Side-chain changes at the interface of a nanobody with TusD

The starting design was a nanobody modelled against the sulfurtransferase TusD, with its framework resting on a helical surface, CDR1 and CDR2 reaching toward arginines, and CDR3 lying along the target's C-terminal strand.

Target sequence: MSALKYCLLVTGPAYGTQQASSAYQFAQAVVGAGHHLVSIFFYREGVLNANQLTAPASDEFDLVRAWQQLAAEQAVTLNVCVAAALRRGITDQHEAEQLNLAAANLQPGFTLSGLGALAEATLTCDRMVQF

Starting nanobody sequence: QVQLVESGGGLVQAGGSLRLSCAASGFLSGDSIDHWYRQAPGKEREWVAAIFGEEDDIHYADSVKGRFTISRDNAKNTVYLQMNSLKPEDTAVYYCNVLALESIIESEQYWGQGTQVTVSS

Folding the sequences together gives this model.
């Protein structure tokens, strides 16, 4: 049986709903089942999963850093929609400089990307699952 | 089930304009991302433009930025691609795609059958 290629679309924030935590659990299950998790695309409120300034309580699961660790361990590309991110106050150094913003706050391990990255995943992955 | 029908393709001289339409029939509830793709002979299908209807987020491939405009008429369930300043390199079959954004389930996507655009000398 051939391994499948998965892409996830995450539209919920890191906290306040179960969308992103469910996506993270699903990602671990995909990898654990021997499938290939190619990329995760964060859109709408999902861009908040990439906010470096997220500081959960000591007894809460640190989902932002969990995503970073997943990307490093499994070579998963973490794409963050640039337009949705900037609208919600998430930016990298490059965009912050281009827009004369005060600071950058994109969590390491995430990349600002356009919808073209999602469109390409639509063409190349065997499964696309939304949260 | 949603079905998509593209129209508006044809033969046009370089520098000319065409307007493509993608009409959706059937029921589509919730959010969606509407895309235009194209495929030239002997090449892989490539993304051209995308629009998120609810947030009016619009994105273009670099190769068409400034020349093409995507828009959506929600009352008619129709997505448009206005193509201006056409070049021979724009010759391709153009496909619309709708990615339905659902709750925690496998996302549904729908493809049209394509409409041919040919840009001559």
């Amino acid at each position: 049986m051939s391994a499948l290629k998965y892409c996830l679309l995450v539209t919920g924030p890191a906290y306040g709903t179960q969308q992103a935590s469910s996506a993270y659990q699903f990602a671990q299950a995909v990898v654990g089942a021997g499938h290939h998790l190619v990329s995760i695309f964060f859109y709408r409120e999902g861009v908040l999963n990439a906010n470096q300034l997220t500081a959960p309580a000591s007894d809460e699961f640190d989902l932002v850093r969990a995503w970073q660790q997943l990307a490093a361990e499994q070579a998963v590309t973490l794409n963050v929609c640039v337009a949705a991110a900037l609208r919600r106050g998430i930016t990298d150094q490059h965009e912050a400089e281009q827009l004369n913003l005060a600071a950058a706050n994109l969590q390491p391990g995430f990349t600002l990307s356009g919808l073209g990255a999602l469109a390409e995943a639509t063409l190349t992955c065997d499964r696309m699952v939304q949260f | 089930q949603v079905q998509l029908v593209e129209s508006g393709g044809g033969l046009v001289q370089a520098g000319g304009s065409l307007r493509l339409s993608c009409a959706a029939s059937g029921f589509l509830s919730g959010d969606s991302i509407d895309h235009w793709y194209r495929q030239a002979p002997g090449k892989e299908r490539e993304w051209v433009a995308a629009i998120f209807g609810e947030e009016d987020d619009i994105h273009y491939a670099d190769s068409v930025k400034g020349r093409f405009t995507i828009s959506r008429d929600n009352a008619k369930n129709t997505v448009y691609l206005q193509m201006n300043s056409l070049k021979p390199e724009d010759t391709a079959v153009y496909y619309c795609n709708v990615l339905a954004l659902e709750s925690i389930i496998e996302s549904e996507q729908y493809w049209g059958q394509g409409t041919q655009v040919t840009v001559s000398s």

Residues were numbered sequentially along each chain, without an antibody scheme. Binder Tyr37, Trp47 and Trp111 covered target Leu115, Gly116, Ala119 and Leu123. Binder Asp31 formed a salt bridge with target Arg44, as did binder Glu55 and Asp57 with target Arg87.

All structures and shifts in binding were computed, and none was checked by experiment. Each trial was made from, and compared with, the best design so far, termed the parent sequence.

1. I104T+I105N replaced binder Ile104, which lay against target Phe131, and binder Ile105, which grazed target Val129 and Gln130. The prediction was essentially no change in binding, and the parent sequence stood. Binder Thr104 lost the phenylalanine contact, while Asn105 formed a main-chain hydrogen bond with target Gln130. Gains and losses, here and elsewhere, may have cancelled.

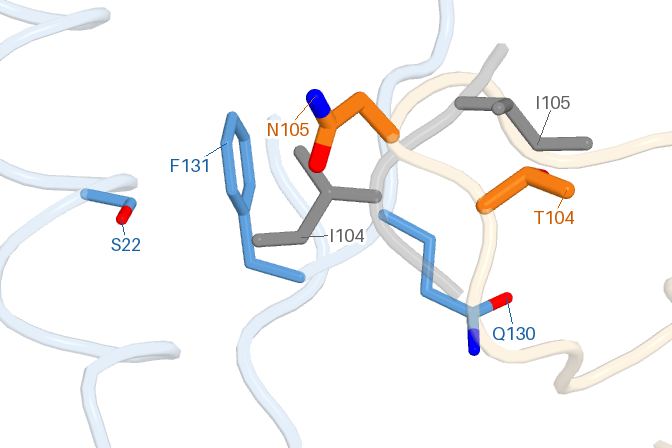
I104T+I105N beside target Ser22, Gln130 and Phe131, with old side chains gray, new ones orange and target residues blue. Throughout, dashed lines are the polar contacts of just the one model drawn; some don't hold up in repeat predictions, and the text doesn't count them.

2. F52P+L99P put prolines in place of binder Phe52, which contacted target Tyr43 and Leu115, and binder Leu99, which contacted target Met128. The resulting binder was predicted to grip less firmly and was set aside. It could not be placed reliably on the target. Proline restricts the backbone and removes an amide hydrogen, so either change may have distorted its loop.

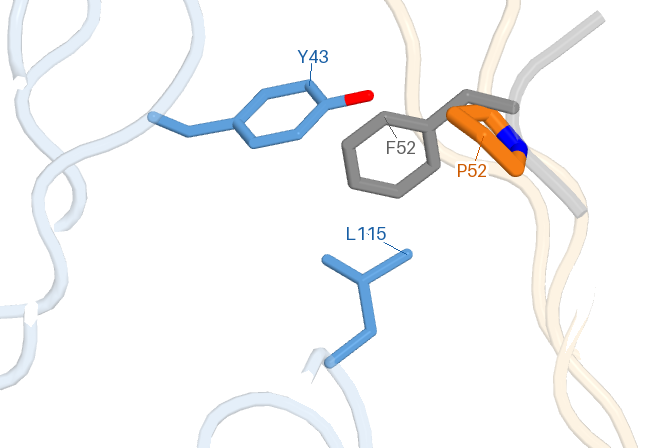
F52P shown with target Tyr43 and Leu115.

3. I33R+N97Q lengthened binder Ile33 and Asn97, which lightly touched target Leu118 and Thr122, respectively. Predicted affinity was compromised, and the parent sequence was kept. No dependable binding geometry emerged. An arginine near the positive target Arg44 may have been unfavorable, but its effect could not be separated from the glutamine's.

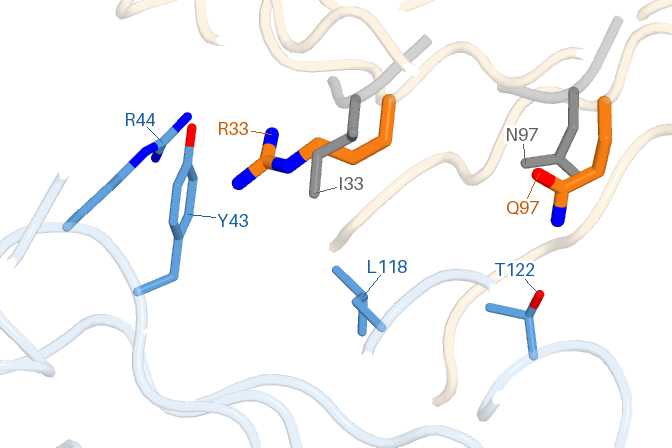
I33R+N97Q near target Tyr43, Arg44, Leu118 and Thr122.

4. L101Y+E106Q altered binder Leu101, which rested on target Gln130, and binder Glu106, which skirted target Asp126 through Val129. The pair gave a worse binder in the prediction and was dropped. Its position on the target was uncertain, leaving no contacts to explain the loss.

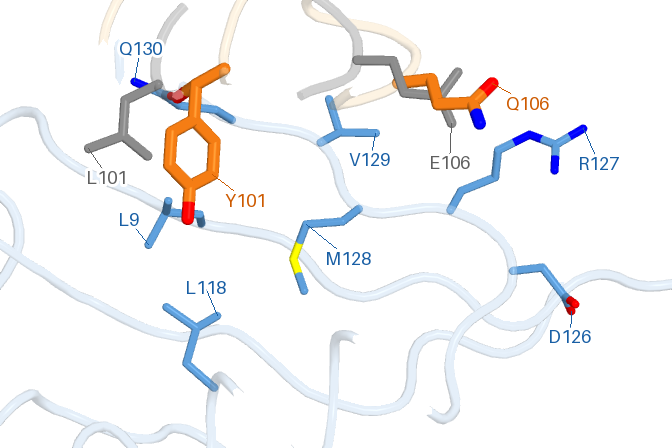
L101Y+E106Q with target Leu9, Leu118 and Asp126 through Gln130.

5. D56G+I104G removed the side chains of binder Asp56, which had no persistent partner on the target, and binder Ile104, which met target Phe131. This yielded a binder expected to grip more firmly, and it became the parent sequence. Binder Gly56 remained out of steady contact, and Gly104 only brushed target Val129 and Gln130. Elsewhere, binder Glu54 gained a salt bridge to target Arg44, and binder His59 settled against target Gly114. Glycine's flexibility may have let neighboring residues fit better, although neither change was tested alone.

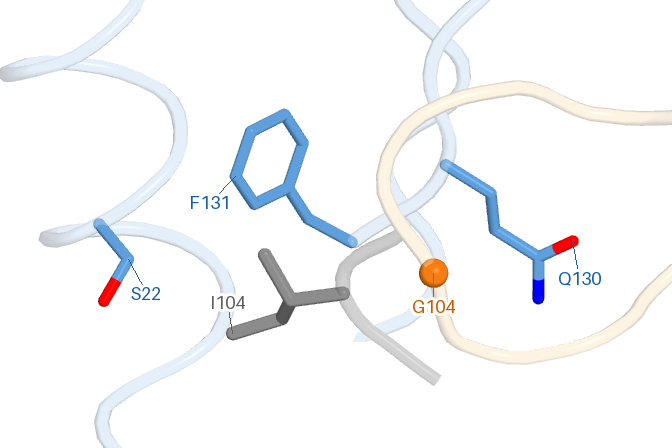
I104G beside target Ser22, Gln130 and Phe131.

6. A50Y+L99N changed binder Ala50, which sat against target Leu115, and binder Leu99, which touched target Met128. Computed affinity was severely compromised, and neither change was kept. The complex could not be modelled with confidence. Tyrosine may have been too large for the alanine's space, and asparagine may have been a poor substitute at a nonpolar contact.

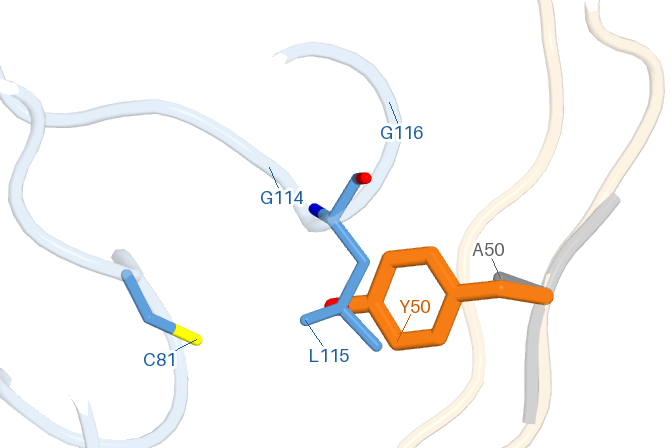
A50Y laid onto the earlier design's pose, with target Cys81, Gly114, Leu115 and Gly116.

7. D57T+I105T replaced binder Asp57, which hydrogen-bonded to target Tyr43 and paired with target Arg87, and binder Ile105, which loosely bordered target Met128 through Gln130. The predicted result was a worse binder, so the parent sequence stood. Binder Thr57 merely grazed target Ala83 and Leu115, and binder Thr105 grazed target Gln130. Loss of the aspartate's salt bridge and hydrogen bond was the likelier cause.

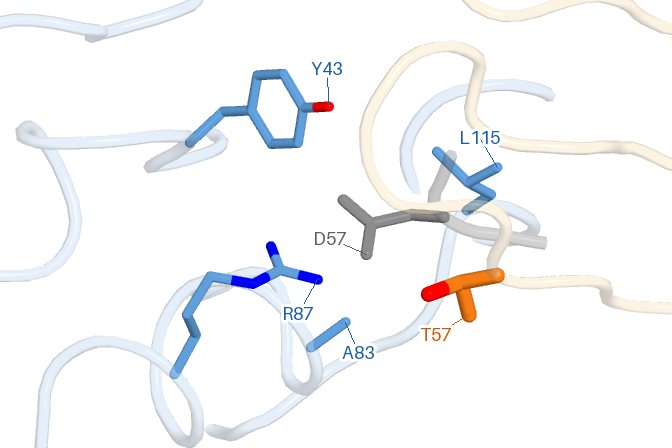
D57T among target Tyr43, Ala83, Arg87 and Leu115.

8. D31E+I33T lengthened binder Asp31, the salt-bridge partner of target Arg44, and shortened binder Ile33, which brushed target Leu118. The variant was predicted to hold the target less firmly and was discarded. Binder Glu31 kept its salt bridge, but binder Glu54 lost its own to the same arginine, and Thr33 made no lasting contact. The longer acid may have disturbed the arrangement around that arginine, though the threonine could also have contributed.

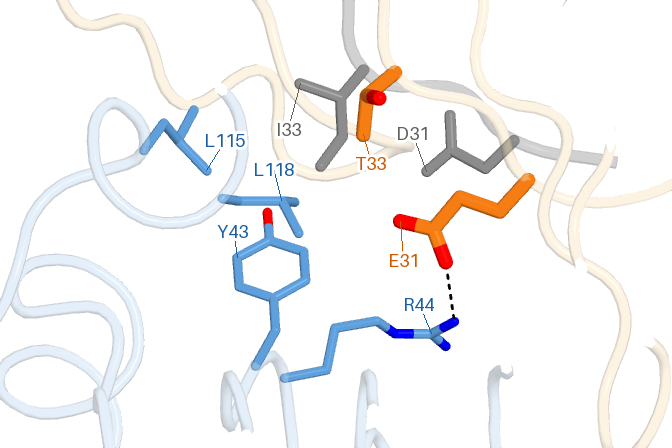
D31E+I33T with target Tyr43, Arg44, Leu115 and Leu118.

9. S103P+I105S changed binder Ser103, in slight contact with target Gln130, and binder Ile105, in slight contact with target Met128 through Gln130. Predicted affinity was essentially unaltered, and the parent sequence remained. Binder Pro103 stayed peripheral, Ser105 formed a main-chain hydrogen bond with target Gln130, and binder Ser107 leaned on target Met128. These additions apparently brought little net benefit.

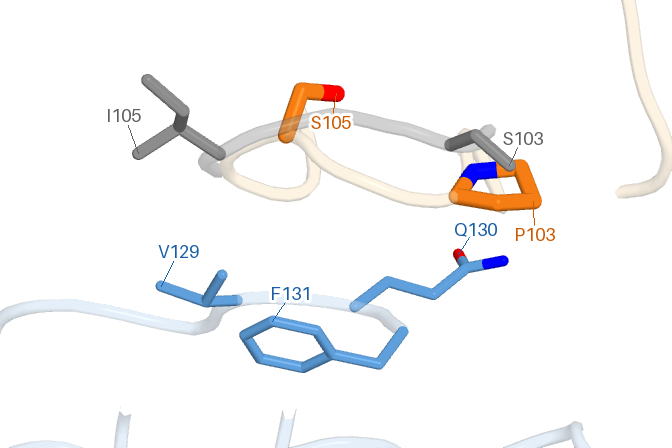
S103P+I105S along target Val129, Gln130 and Phe131.

10. F52D+S107V replaced binder Phe52, which lay against target Tyr43 and Leu115, and binder Ser107, which shared a main-chain hydrogen bond with target Met128. The prediction was a far better binder, which became the parent sequence. Binder Asp52 kept contact with target Tyr43, hydrogen-bonded to it and formed a salt bridge with target Arg44, while binder Glu54 lost its bridge there. Binder Val107 retained the backbone bond and added packing against target Met128 and Gln130. An acid plausibly suited the tyrosine and arginine, and a strand-favoring valine the target strand, but their contributions were not separated.

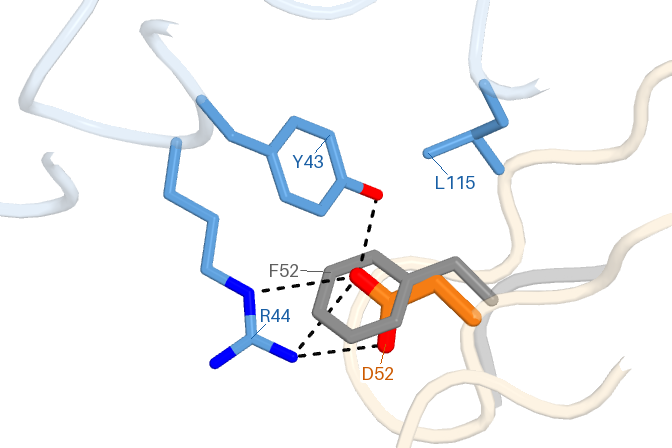
F52D beside target Tyr43, Arg44 and Leu115.

11. E54L+I105S altered binder Glu54, which now rested on target Arg44, and binder Ile105, which now contacted target Val129 and bonded to the backbone of target Gln130. The variant was expected to grip about as firmly and was not adopted. Binder Leu54 preserved the arginine contact and Ser105 the backbone bond, suggesting that neither interaction needed the original side chain.

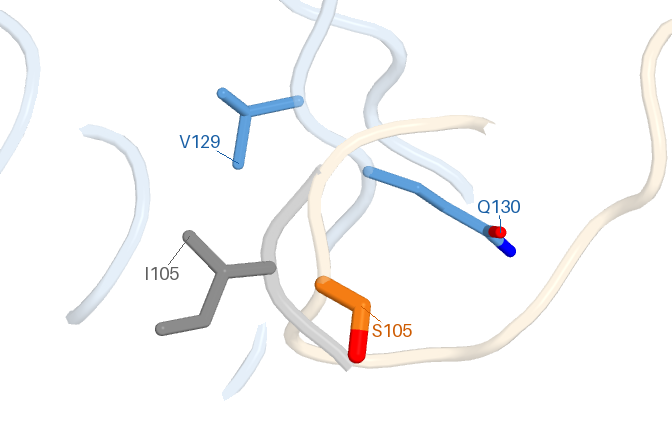
I105S next to target Val129 and Gln130.

12. D31N+G53L neutralized binder Asp31, which paired with target Arg44, and enlarged binder Gly53, which had no stable target contact. Modelled affinity was compromised, and the parent sequence was retained. Binder Asn31 offered the arginine a hydrogen bond in place of the salt bridge, while Leu53 found no steady partner. The lost charge was a plausible cause, as was loop strain from replacing glycine.

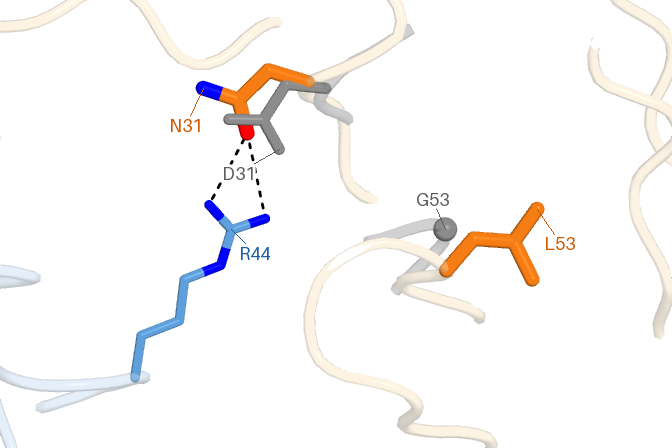
D31N+G53L shown with target Arg44.

13. I33T+I105L replaced binder Ile33, by then against target Tyr43, and binder Ile105, which engaged target Val129 and Gln130. No appreciable change in binding was predicted, and the parent sequence stood. Binder Thr33 only skimmed the tyrosine, and Leu105 kept the backbone bond to target Gln130. New contacts, including binder Leu101 with target Tyr43, may have compensated for lost packing.

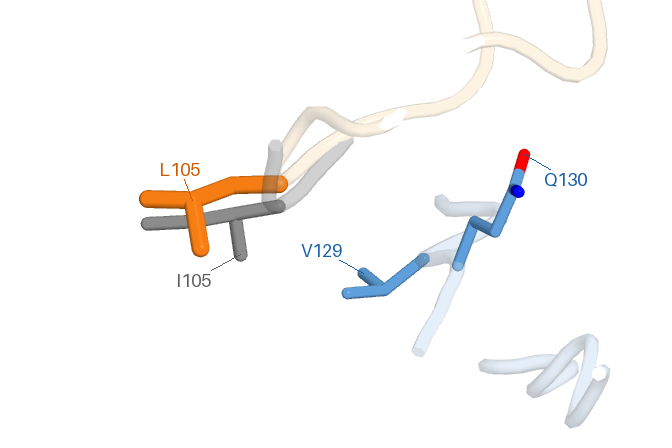
I105L next to target Val129 and Gln130.

14. I33L+E102N changed binder Ile33, which contacted target Tyr43, and binder Glu102, whose backbone hydrogen-bonded to target Gln130. This yielded a binder computed to hold on about as firmly, and it was not carried forward. Binder Leu33 maintained the tyrosine contact, whereas Asn102 lost the hydrogen bond, which therefore appeared dispensable.

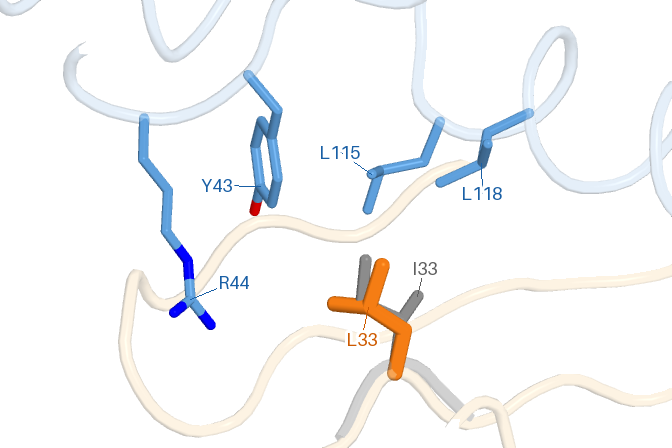
I33L among target Tyr43, Arg44, Leu115 and Leu118.

15. E106D+V107L shortened binder Glu106, then salt-bridged to target Arg127, and enlarged binder Val107, which lay on target Met128 and Gln130. Predicted affinity was about the same, leaving the parent sequence in place. Binder Asp106 lost the salt bridge, while Leu107 kept the backbone bond and additionally reached target Leu9 and Val129. Broader nonpolar contact may have offset the missing charge pair.

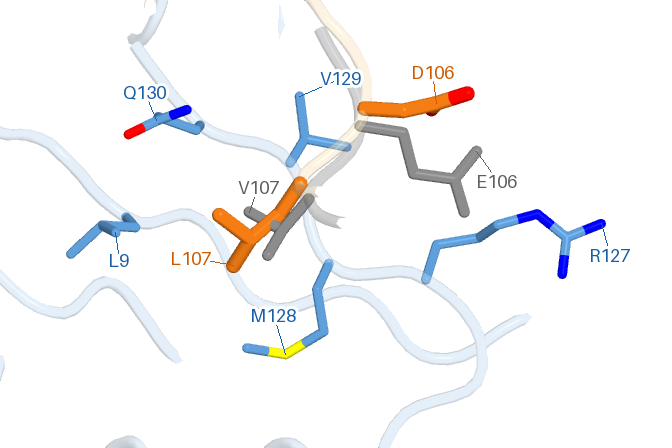
E106D+V107L with target Leu9 and Arg127 through Gln130.

16. D52I+E55Y replaced binder Asp52, which engaged target Tyr43 and Arg44, and binder Glu55, which bridged target Arg87 and Arg88 while lying near the like-charged target Glu45. The prediction was a far worse binder, and the pair was rejected. Binder Ile52 lay against target Tyr43 and Leu115, and binder Tyr55 against target Arg87, but both positions lost their salt bridges. Packing apparently could not replace charge pairing on this basic surface.

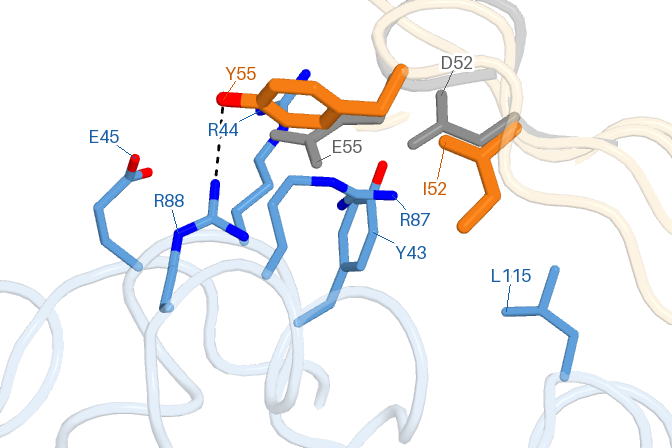
D52I+E55Y among target Tyr43, Arg44, Glu45, Arg87, Arg88 and Leu115.

The best design overall came from trial 10 and carried F52D+D56G+I104G+S107V. It was predicted to bind far better than the starting design, with a confidently modelled interface.

Final nanobody sequence: QVQLVESGGGLVQAGGSLRLSCAASGFLSGDSIDHWYRQAPGKEREWVAAIDGEEGDIHYADSVKGRFTISRDNAKNTVYLQMNSLKPEDTAVYYCNVLALESGIEVEQYWGQGTQVTVSS

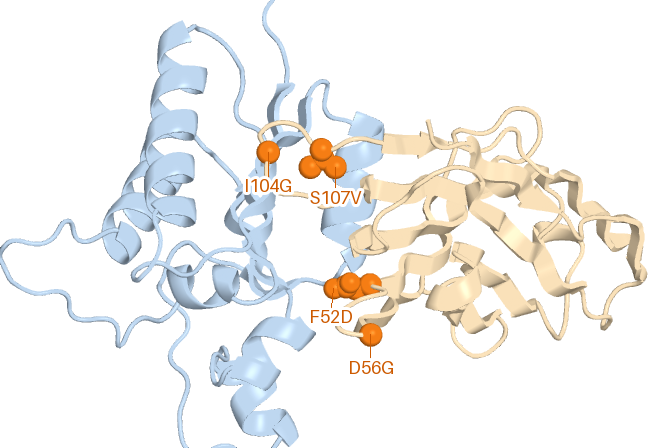
The whole final complex, with the target pale blue, the binder pale orange and side chains that differ from the start as orange spheres.

The predictions favored acidic side chains facing the target's arginines: binder Asp31 and Asp52 at target Arg44, binder Glu55 at target Arg87 and Arg88, and binder Asp57 at target Arg87. Binder Asp52 and Asp57 also hydrogen-bonded to target Tyr43. Over the target helix from Leu115 to Leu123, the favored binder retained a small Ala50 and the aromatic Tyr37, Trp47 and Trp111, although these aromatics were never varied. Along the target strand, it combined backbone hydrogen bonds from CDR3 with an aliphatic side chain at binder position 107, where valine or leucine served. Glycines at binder positions 56 and 104 were favored together, and position 105 accepted several side chains.

Because changes came in pairs, the cautions for single positions remained inferences. The predictions argued against removing the acids at binder positions 31, 52, 55 and 57, and against proline at 52 or 99, arginine at 33, and bulk at 50 combined with a polar residue at 99.